# A minibinder for a putative transcriptional regulator from Eubacteriales

The site on this putative transcriptional regulator from Eubacteriales posed a mixed chemical problem. Nonpolar side chains lay among acidic and basic ones, bordered by loops with exposed backbone. A binder had to cover the greasy surface while accommodating the polar groups beside it.

Target sequence, possibly one domain of the protein: MGKYTIKAKRVERGIKQMDLSQSIGISQQYLSKIEKNAANPSRDLMIKIAKELDADIKDLFFNETE

Starting design, an 81-residue helical minibinder: MSPEEEFNRSKRLILAAIKQGDTRRAKRLIRGSSLEDAALIRWNVVNQLKKEDLALAREAKRIFFEAYPEMEREARRRALQ

Predicted complex (target, then binder):
């Protein structure tokens, strides 16, 4: 797990996947797909995820997940 | 046009240019976006292409970094942390 992925930042912040999904208004299943790079969230949703994780967009979206 | 609509239009045009091999047009379109929007578009485009054509996904990543060297520098900096 890379240090600067959505999942890594969420775990670092101690936020449960269900709690993050509720905060940003999506299903836990959809958030799980986003964290696995199996879905393409909207621009506004990507920005909301960064804000909720208190993370710079660059921290989450400049790194490629392998 | 809203920021979300402009983002989606830019993403569509960039993806099409990459698929057509029009690297110069893709770079011009990428440079027309803010650094933040370009990074979000890259994330979406690369993740989509990985499901379709892994070689093209790697090429797309290179095209974004060539169009936006600051993006590559930020990625390298984070890899060292």
């Amino acid at each position: 797990m890379g240090k600067y992925t959505i999942k890594a930042k969420r775990v670092e912040r101690g936020i449960k996947q269900m709690d993050l999904s509720q905060s940003i208004g999506i299903s836990q299943q959809y958030l799980s797909k986003i964290e696995k790079n199996a879905a393409n969230p909207s621009r506004d949703l990507m920005i909301k995820i960064a804000k909720e994780l208190d993370a710079d967009i660059k921290d989450l979206f400049f790194n490629e997940t392998e | 046009m809203s920021p979300e609509e402009e983002f989606n239009r830019s993403k569509r045009l960039i993806l099409a240019a990459i698929k057509q091999g029009d690297t110069r047009r893709a770079k011009r379109l990428i440079r027309g976006s803010s650094l933040e929007d370009a990074a979000l578009i890259r994330w979406n485009v690369v993740n989509q292409l990985k499901k379709e054509d892994l070689a093209l996904a790697r090429e797309a990543k290179r095209i974004f970094f060539e169009a936006y060297p600051e993006m590559e520098r930020e990625a390298r900096r984070r890899a060292l942390q």

All structures and binding effects described here came from computation rather than measurement. Each round made one or two replacements in the binder and was compared with the current lead, initially the starting design.

## The middle of helix 3

Round 1 made the replacement Asn44Tyr, which was predicted to be strongly deleterious. The binder's Asn44 had hydrogen-bonded to the backbone of the target's Pro41 and, through its own backbone, to the target's Asn40. Tyrosine still lay against Asn40 but made neither bond, and the binder's Lys51 lost its hold on the target's Ala38. The large ring probably could not reproduce the close polar fit of a short amide.

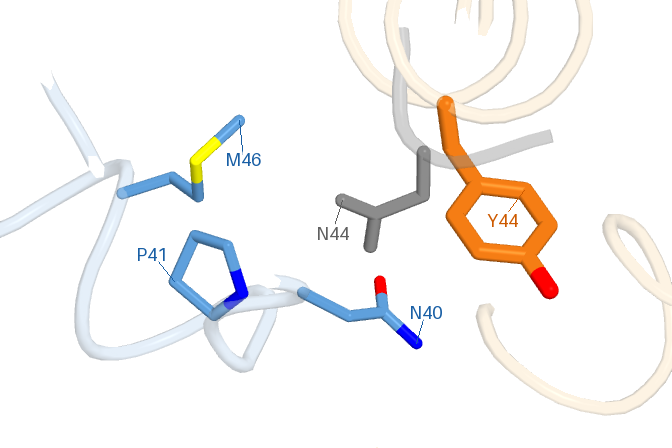
Asn44Tyr is shown near the target's Asn40, Pro41 and Met46, with the old side chain gray, the new one orange and target residues blue. Dashes in these pictures mark polar contacts in a single prediction; the text follows the consensus of the predictions, so the two can differ.

In round 2, Asn47Arg with Glu74Pro came out far behind in the prediction. Arg47 kept the asparagine's contact with the target's Asn37 and added hydrogen bonds along that loop, though the binder's Asn44 lost its contacts with Asn40. In helix 5, Pro74 gave up the glutamate's contact with the target's Phe62. Proline tends to disrupt helices, a plausible cause, but the replacements were not tested separately.

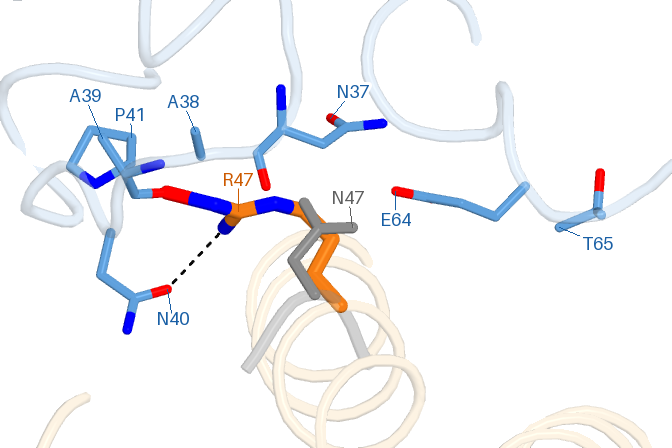
Asn47Arg is shown beside the target's Asn37, Ala39 and Asn40.

Asn44Asp, in round 3, was expected to hurt binding, though less than tyrosine. Aspartate remained against the target's Asn40 but lost the same hydrogen bonds. It has nearly the shape of asparagine, yet its side chain cannot donate a hydrogen bond to a backbone carbonyl such as that of Pro41. Together, the two variants suggested that this position needed a compact donor.

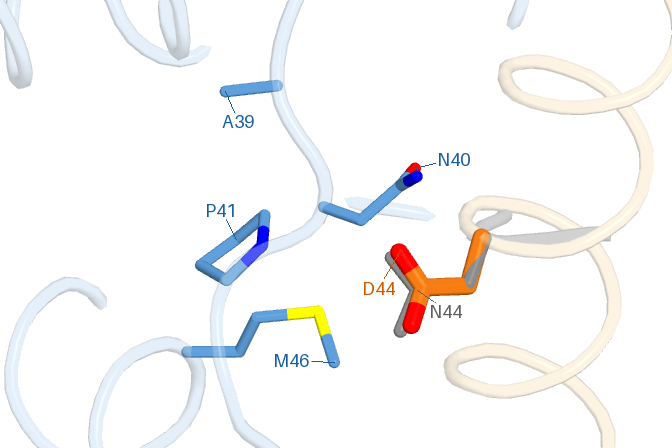
Asn44Asp is shown with the target's Asn40 and Pro41.

Round 4 tried Ala39Asp, predicted to diminish binding severely. The alanine had rested on the target's Phe62. With aspartate, the complex could not be modelled confidently, so its new contacts were unknown. A larger, charged group was probably a poor fit so close to the aromatic ring.

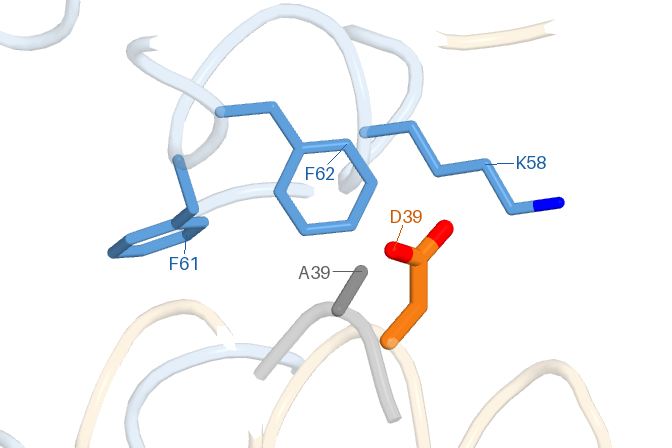
Ala39Asp is shown near the target's Lys58, Phe61 and Phe62.

## The flanking helices 1 and 5

The round 5 pair, Phe7Glu and Arg78His, was predicted to be deleterious. In helix 1, Glu7 kept the phenylalanine's contact with the target's Arg43 but not with Met46. In helix 5, His78 still touched the target's Lys58 and Asp59, but lacked the arginine's salt bridge to Asp59, its hydrogen bond to the Lys58 backbone and its contact with Tyr4. Histidine, shorter and mostly uncharged, was likely a poor substitute beside an acidic residue.

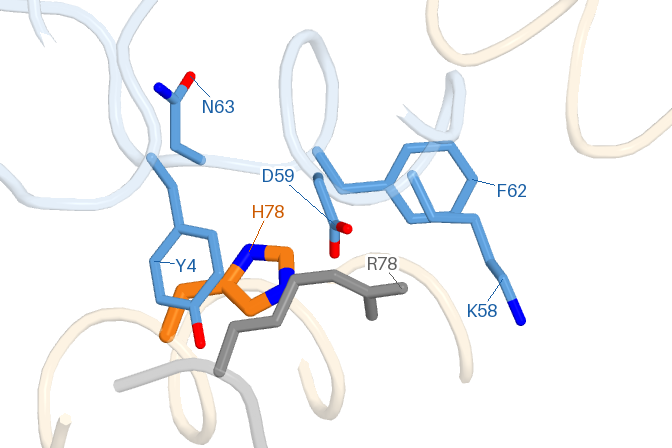
Arg78His is shown with the target's Tyr4, Lys58 and Asp59.

Round 6 combined Pro3Ile with Glu74Asp and came out behind in the prediction. Ile3 settled against the target's Arg43, which proline had only grazed, and Asp74 kept the contact with the target's Phe62. The losses lay elsewhere: the binder's Arg78 let go of the target's Lys58, and its Asn44 lost the backbone bond to Asn40. Contacts at the replaced positions did not explain the result.

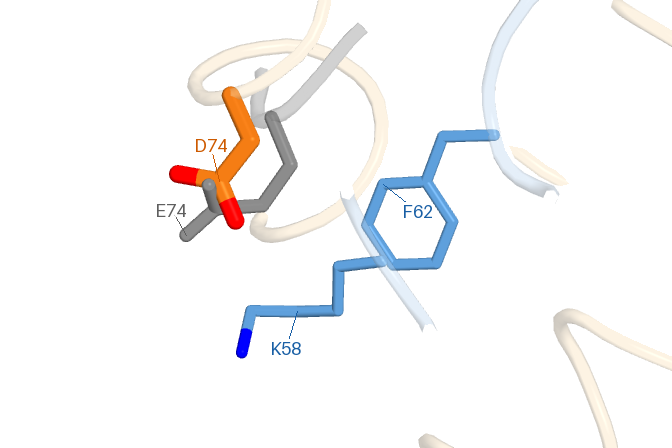
Glu74Asp is shown beside the target's Lys58 and Phe62.

Phe7Asp, alone in round 7, was predicted to be neutral and was not kept. Like glutamate before it, aspartate touched the target's Arg43 but not Met46. The aromatic ring therefore seemed dispensable, perhaps because an acid near Arg43 compensated. This pointed toward Arg78His as the likelier cost in round 5, without proving it.

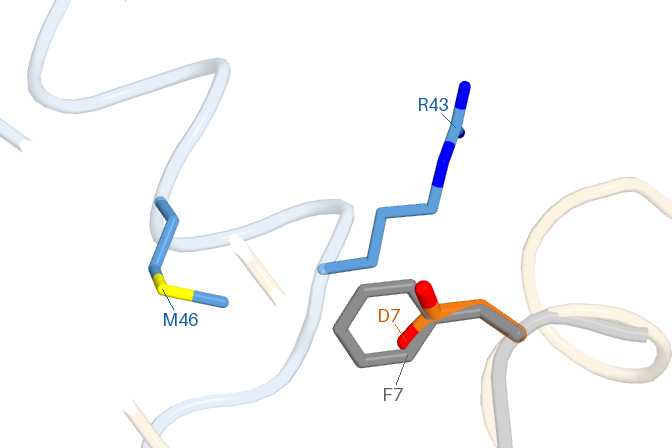
Phe7Asp is shown with the target's Arg43 and Met46.

## Around the target's Phe62

In round 8, Glu36Leu with Arg42Lys, both in helix 3, was predicted to boost binding. Glu36 had scarcely reached the target's Ile57, whereas leucine nestled against both Ile47 and Ile57. Lys42 traded the arginine's hydrogen bond to the backbone of the target's Phe62 for packing against that residue. The binder's Phe64 and Tyr68 also reached Phe62, while its Leu35 and Met71 drew away. A nonpolar side chain plausibly suited the isoleucines better than a carboxylate, although neither replacement could be credited alone. This design became the current lead.

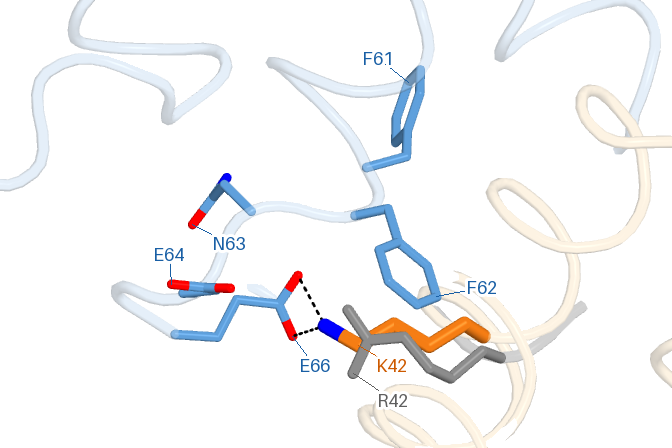
Arg42Lys is shown near the target's Phe61, Phe62 and Asn63.

Round 9 introduced Phe7Ile and Phe65Trp, a pair expected to hurt badly. The binder's Phe7 had covered the target's Arg43 and Met46, and its Phe65, in helix 4, had touched the target's Phe62 and Glu64. No reliable binding arrangement emerged for the variant. Since position 7 had tolerated aspartate, crowding by tryptophan was a reasonable suspicion, but isoleucine could not be cleared.

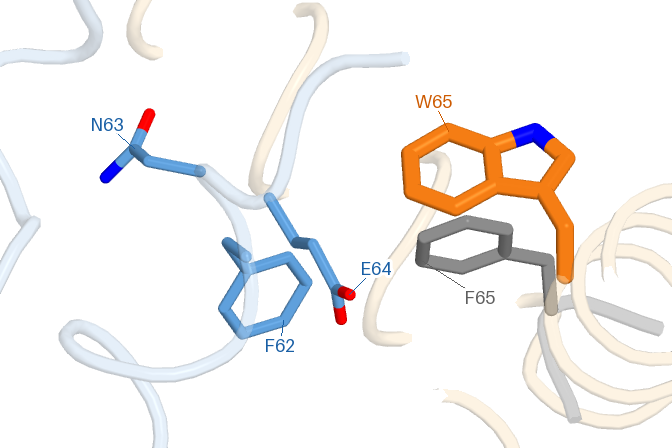
Phe65Trp is shown with the target's Phe62, Asn63 and Glu64.

Ala39Gly came out ahead in the prediction for round 10. Where alanine had pressed on the target's Phe62, glycine only brushed Phe61 and Phe62, and the binder shifted on the target. The binder's Leu35 regained Phe62 and its Asn44 recovered the backbone bond to Asn40, while its Lys42 left Phe62 and its Leu40 left Ile47. Glycine usually costs helix stability, but removing the methyl group may have let the helix seat better. Limited room here would also account for the aspartate result. The replacement joined the current lead.

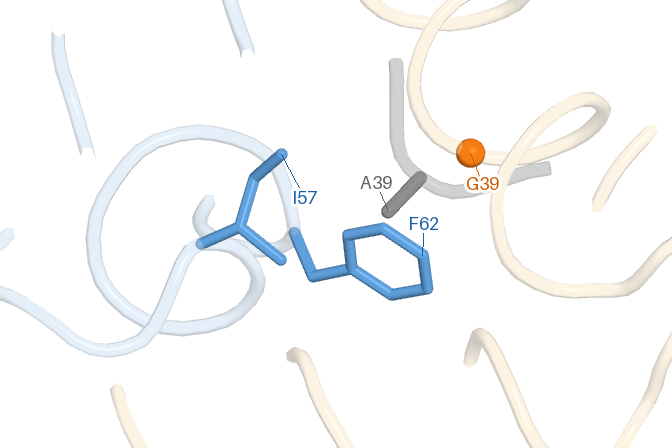
Ala39Gly is shown near the target's Ile57 and Phe62.

## The later turns of helix 3

Round 11 paired Gln48Leu with Lys50Arg and was predicted to be beneficial. Both old side chains had been at the fringe of contact. Leu48 now lay against the target's Asn40, and Arg50 formed a salt bridge with Glu64 in the target's acidic tail. The binder's Asn44 also gained a hydrogen bond to Asn40, although its Arg78 and Gln81 lost contacts with the target's Tyr4. Added packing, charge pairing or both could have supplied the gain. Both replacements were carried forward.

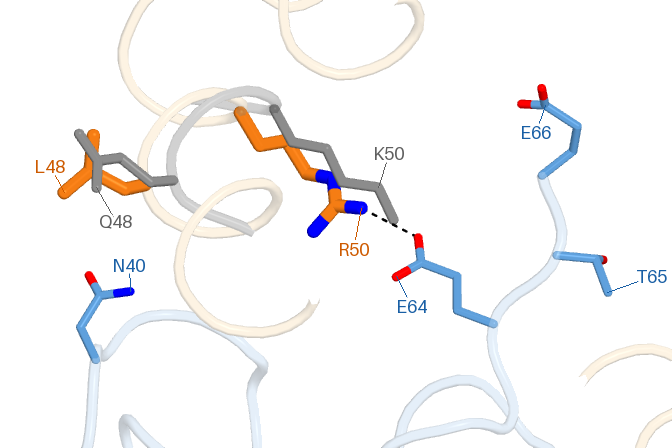
Gln48Leu and Lys50Arg are shown with the target's Asn40, Glu64, Thr65 and Glu66.

For Val45Leu in round 12, the prediction was neutral, and valine stayed. It had hardly touched the target's Asn40, and leucine made no lasting target contact. The binder's Leu48 contact and the new Asn44 hydrogen bond, both with Asn40, disappeared without evident cost, suggesting that neither was essential.

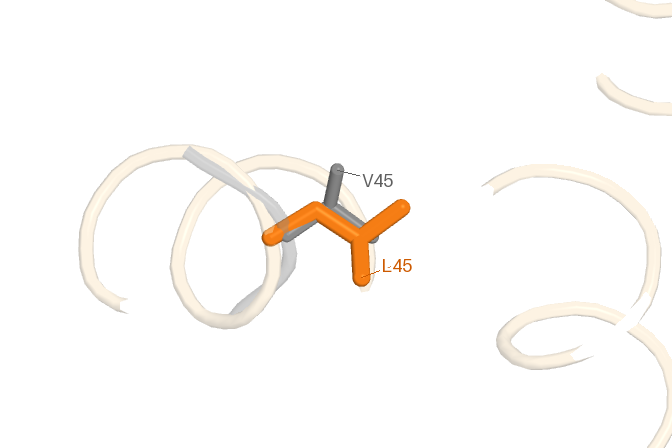
Val45Leu is shown, with no target residue close enough to be drawn.

Glu4His with Lys51Ser, in round 13, was predicted to diminish binding sharply. The binder's Glu4 had hydrogen-bonded to the backbone of the target's Arg43 and Asp44, despite the like charge on Asp44. Histidine contacted only Asp44. Ser51 lost the lysine's packing and hydrogen bond at the target's Ala38. Glutamate may have capped the exposed amides at the start of a target helix, and serine was probably too short to reach the loop. Either loss could have dominated.

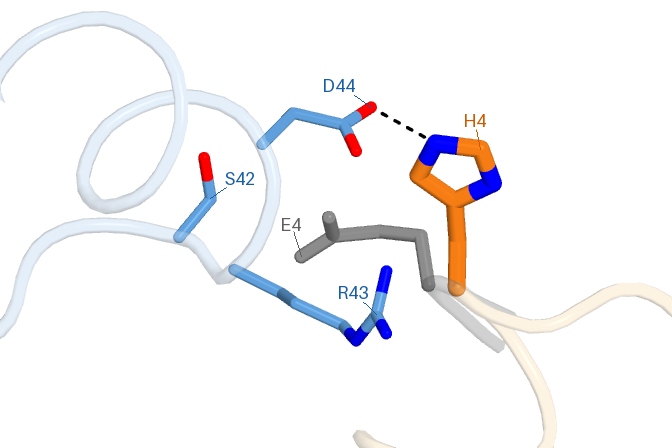
Glu4His is shown beside the target's Ser42, Arg43 and Asp44.

## Leu40 and Leu48 of helix 3

Round 14 made Phe7Gln and Leu40Asn, together predicted to be highly deleterious. The binder's Leu40 had sat among the target's Met46, Ile57 and Phe61, with its Phe7 also covering Met46 and Arg43. The variant's placement was too uncertain to assign contacts. Given the earlier tolerance at position 7, putting a polar amide into this nonpolar cluster seemed the likelier problem.

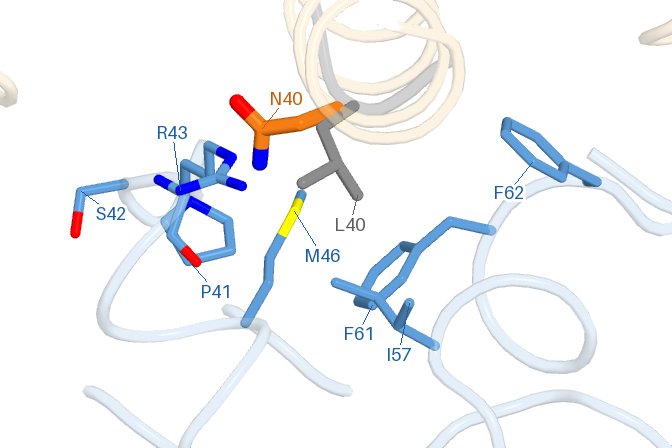
Leu40Asn is shown among the target's Met46, Ile57 and Phe61.

Leu48Phe was expected neither to help nor to hurt in round 15, and leucine was retained. The ring only skimmed the target's Asn40, against which leucine had rested. As in round 12, weakening that contact mattered little, hinting that Arg50 had contributed more in round 11.

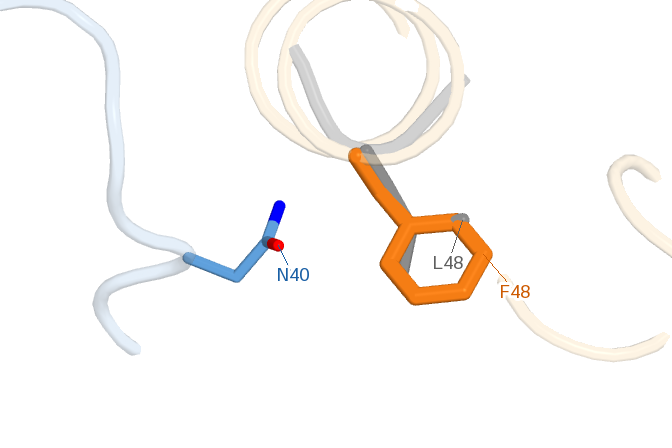
Leu48Phe is shown next to the target's Asn40.

In round 16, Glu4Val plus Leu40Val fell far behind in the prediction, with no trustworthy model of the complex. Valine's side chain could not supply Glu4's hydrogen bonds to the backbone of the target's Arg43 and Asp44. At position 40 it was nonpolar but shorter than leucine, and may have underfilled the space between the target's Met46, Ile57 and Phe61. The two effects could not be separated.

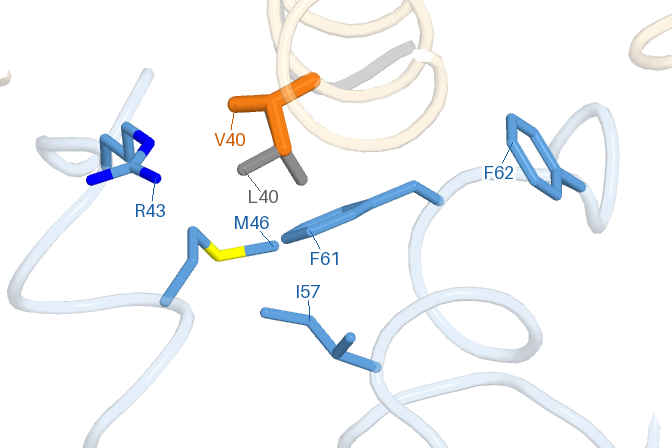
Leu40Val is shown with the target's Met46, Ile57 and Phe61.

## Helix 5 and the start of helix 3

Asp37Gln and Arg78Lys, in round 17, were together expected to hurt. Gln37 exchanged the aspartate's salt bridge with the target's Arg43 for a hydrogen bond. Arg78 had bridged the target's Asp56 and Asp59, bonded to the Lys58 backbone and touched Asn63; lysine held only Asp59. A new bridge from the binder's Arg77 to Asp59 evidently did not make up the difference. As with histidine, arginine's broad, charged tip seemed hard to replace, though the lost charge at position 37 may also have mattered.

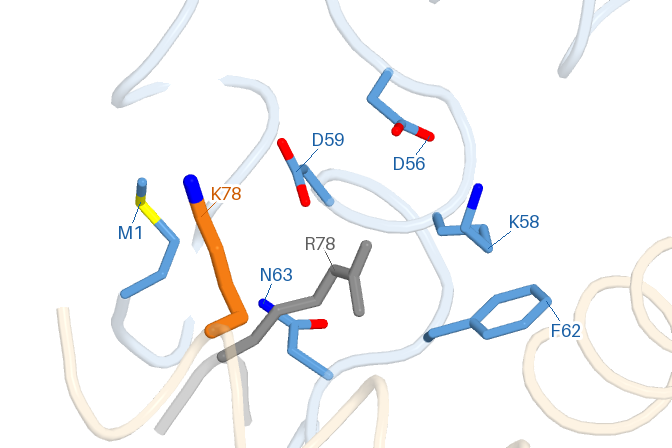
Arg78Lys is shown near the target's Asp56, Lys58 and Asp59.

Round 18 tested Leu35Ser with Met71Ala, predicted to diminish binding greatly. Both original side chains had leaned on the target's Phe62. Serine barely reached it, alanine made no stable target contact, and the binder's Glu74 and Arg78 lost their polar links to the target's Lys58. Shortening both probably stripped nonpolar cover from the ring. Both contacts had also lapsed in round 8, but there other residues had moved in.

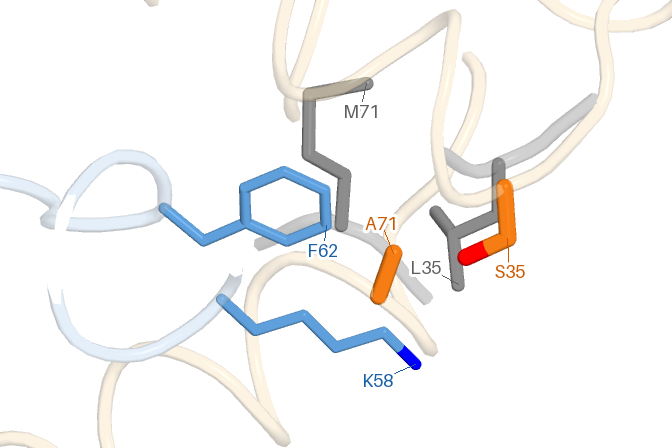
Leu35Ser and Met71Ala are shown with the target's Lys58 and Phe62.

Ala75Ser, in round 19, came out level in the prediction and was not adopted. Alanine had lightly touched the target from Phe62 to Thr65, and serine added a hydrogen bond to the Phe62 backbone. Meanwhile the binder's Leu36 lost contact with Phe62, its Lys51 lost packing on Ala38, and its Glu74 lost the salt bridge to Lys58. These changes may have cancelled.

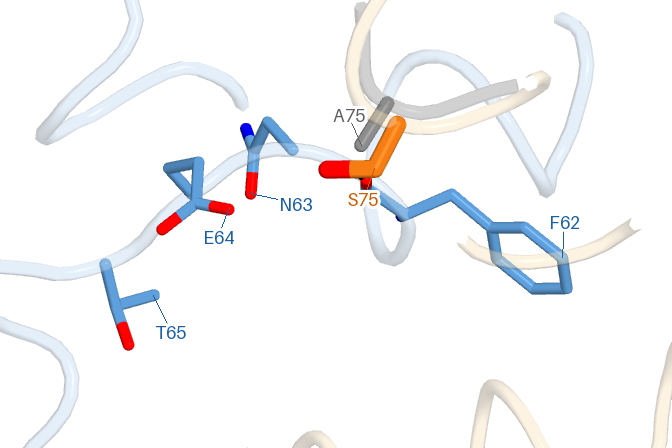
Ala75Ser is shown beside the target's Phe62, Asn63, Glu64 and Thr65.

## The whole interface

The best design was the lead established in round 11, carrying Glu36Leu, Ala39Gly, Arg42Lys, Gln48Leu and Lys50Arg. It came out far ahead of the starting design in the prediction, with a confidently modelled interface.

Final design: MSPEEEFNRSKRLILAAIKQGDTRRAKRLIRGSSLLDAGLIKWNVVNLLRKEDLALAREAKRIFFEAYPEMEREARRRALQ

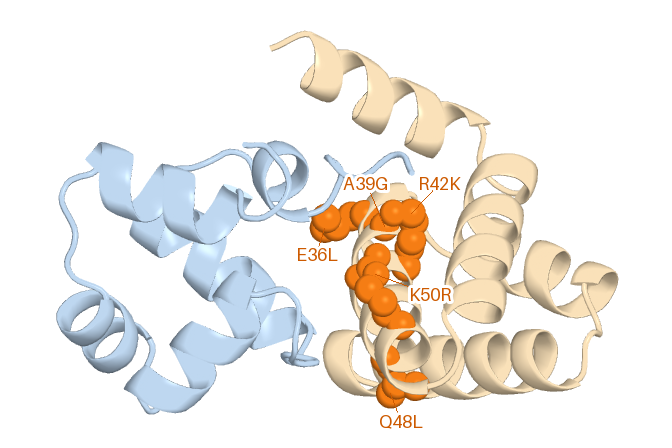
The final complex is shown with the target pale blue, the binder pale orange and the side chains that differ from the start as orange spheres.

The predictions favored a nonpolar center, with the binder's Leu40 against the target's Met46, Ile57 and Phe61, and its Leu35, Leu36 and Met71 around Phe62. Position 39 did best with glycine. Around that center they favored specific polar partners: Asn44 for the target's Asn40 and Pro41, Glu4 and Asp37 near Arg43, Arg78 for Asp56 and Asp59, Arg50 for Glu64, and Lys51 for Ala38. Only the preferences at positions 39 and 44 rested on single replacements; the others were inferred from pairs.

Binder positions 7, 45, 48 and 75 each tolerated a substitution without predicted gain. The predictions argued against aspartate at 39, a bulky or acidic residue at 44, and, less certainly, proline in helix 5 or smaller or polar substitutes for the nonpolar side chains at 35, 40 and 71.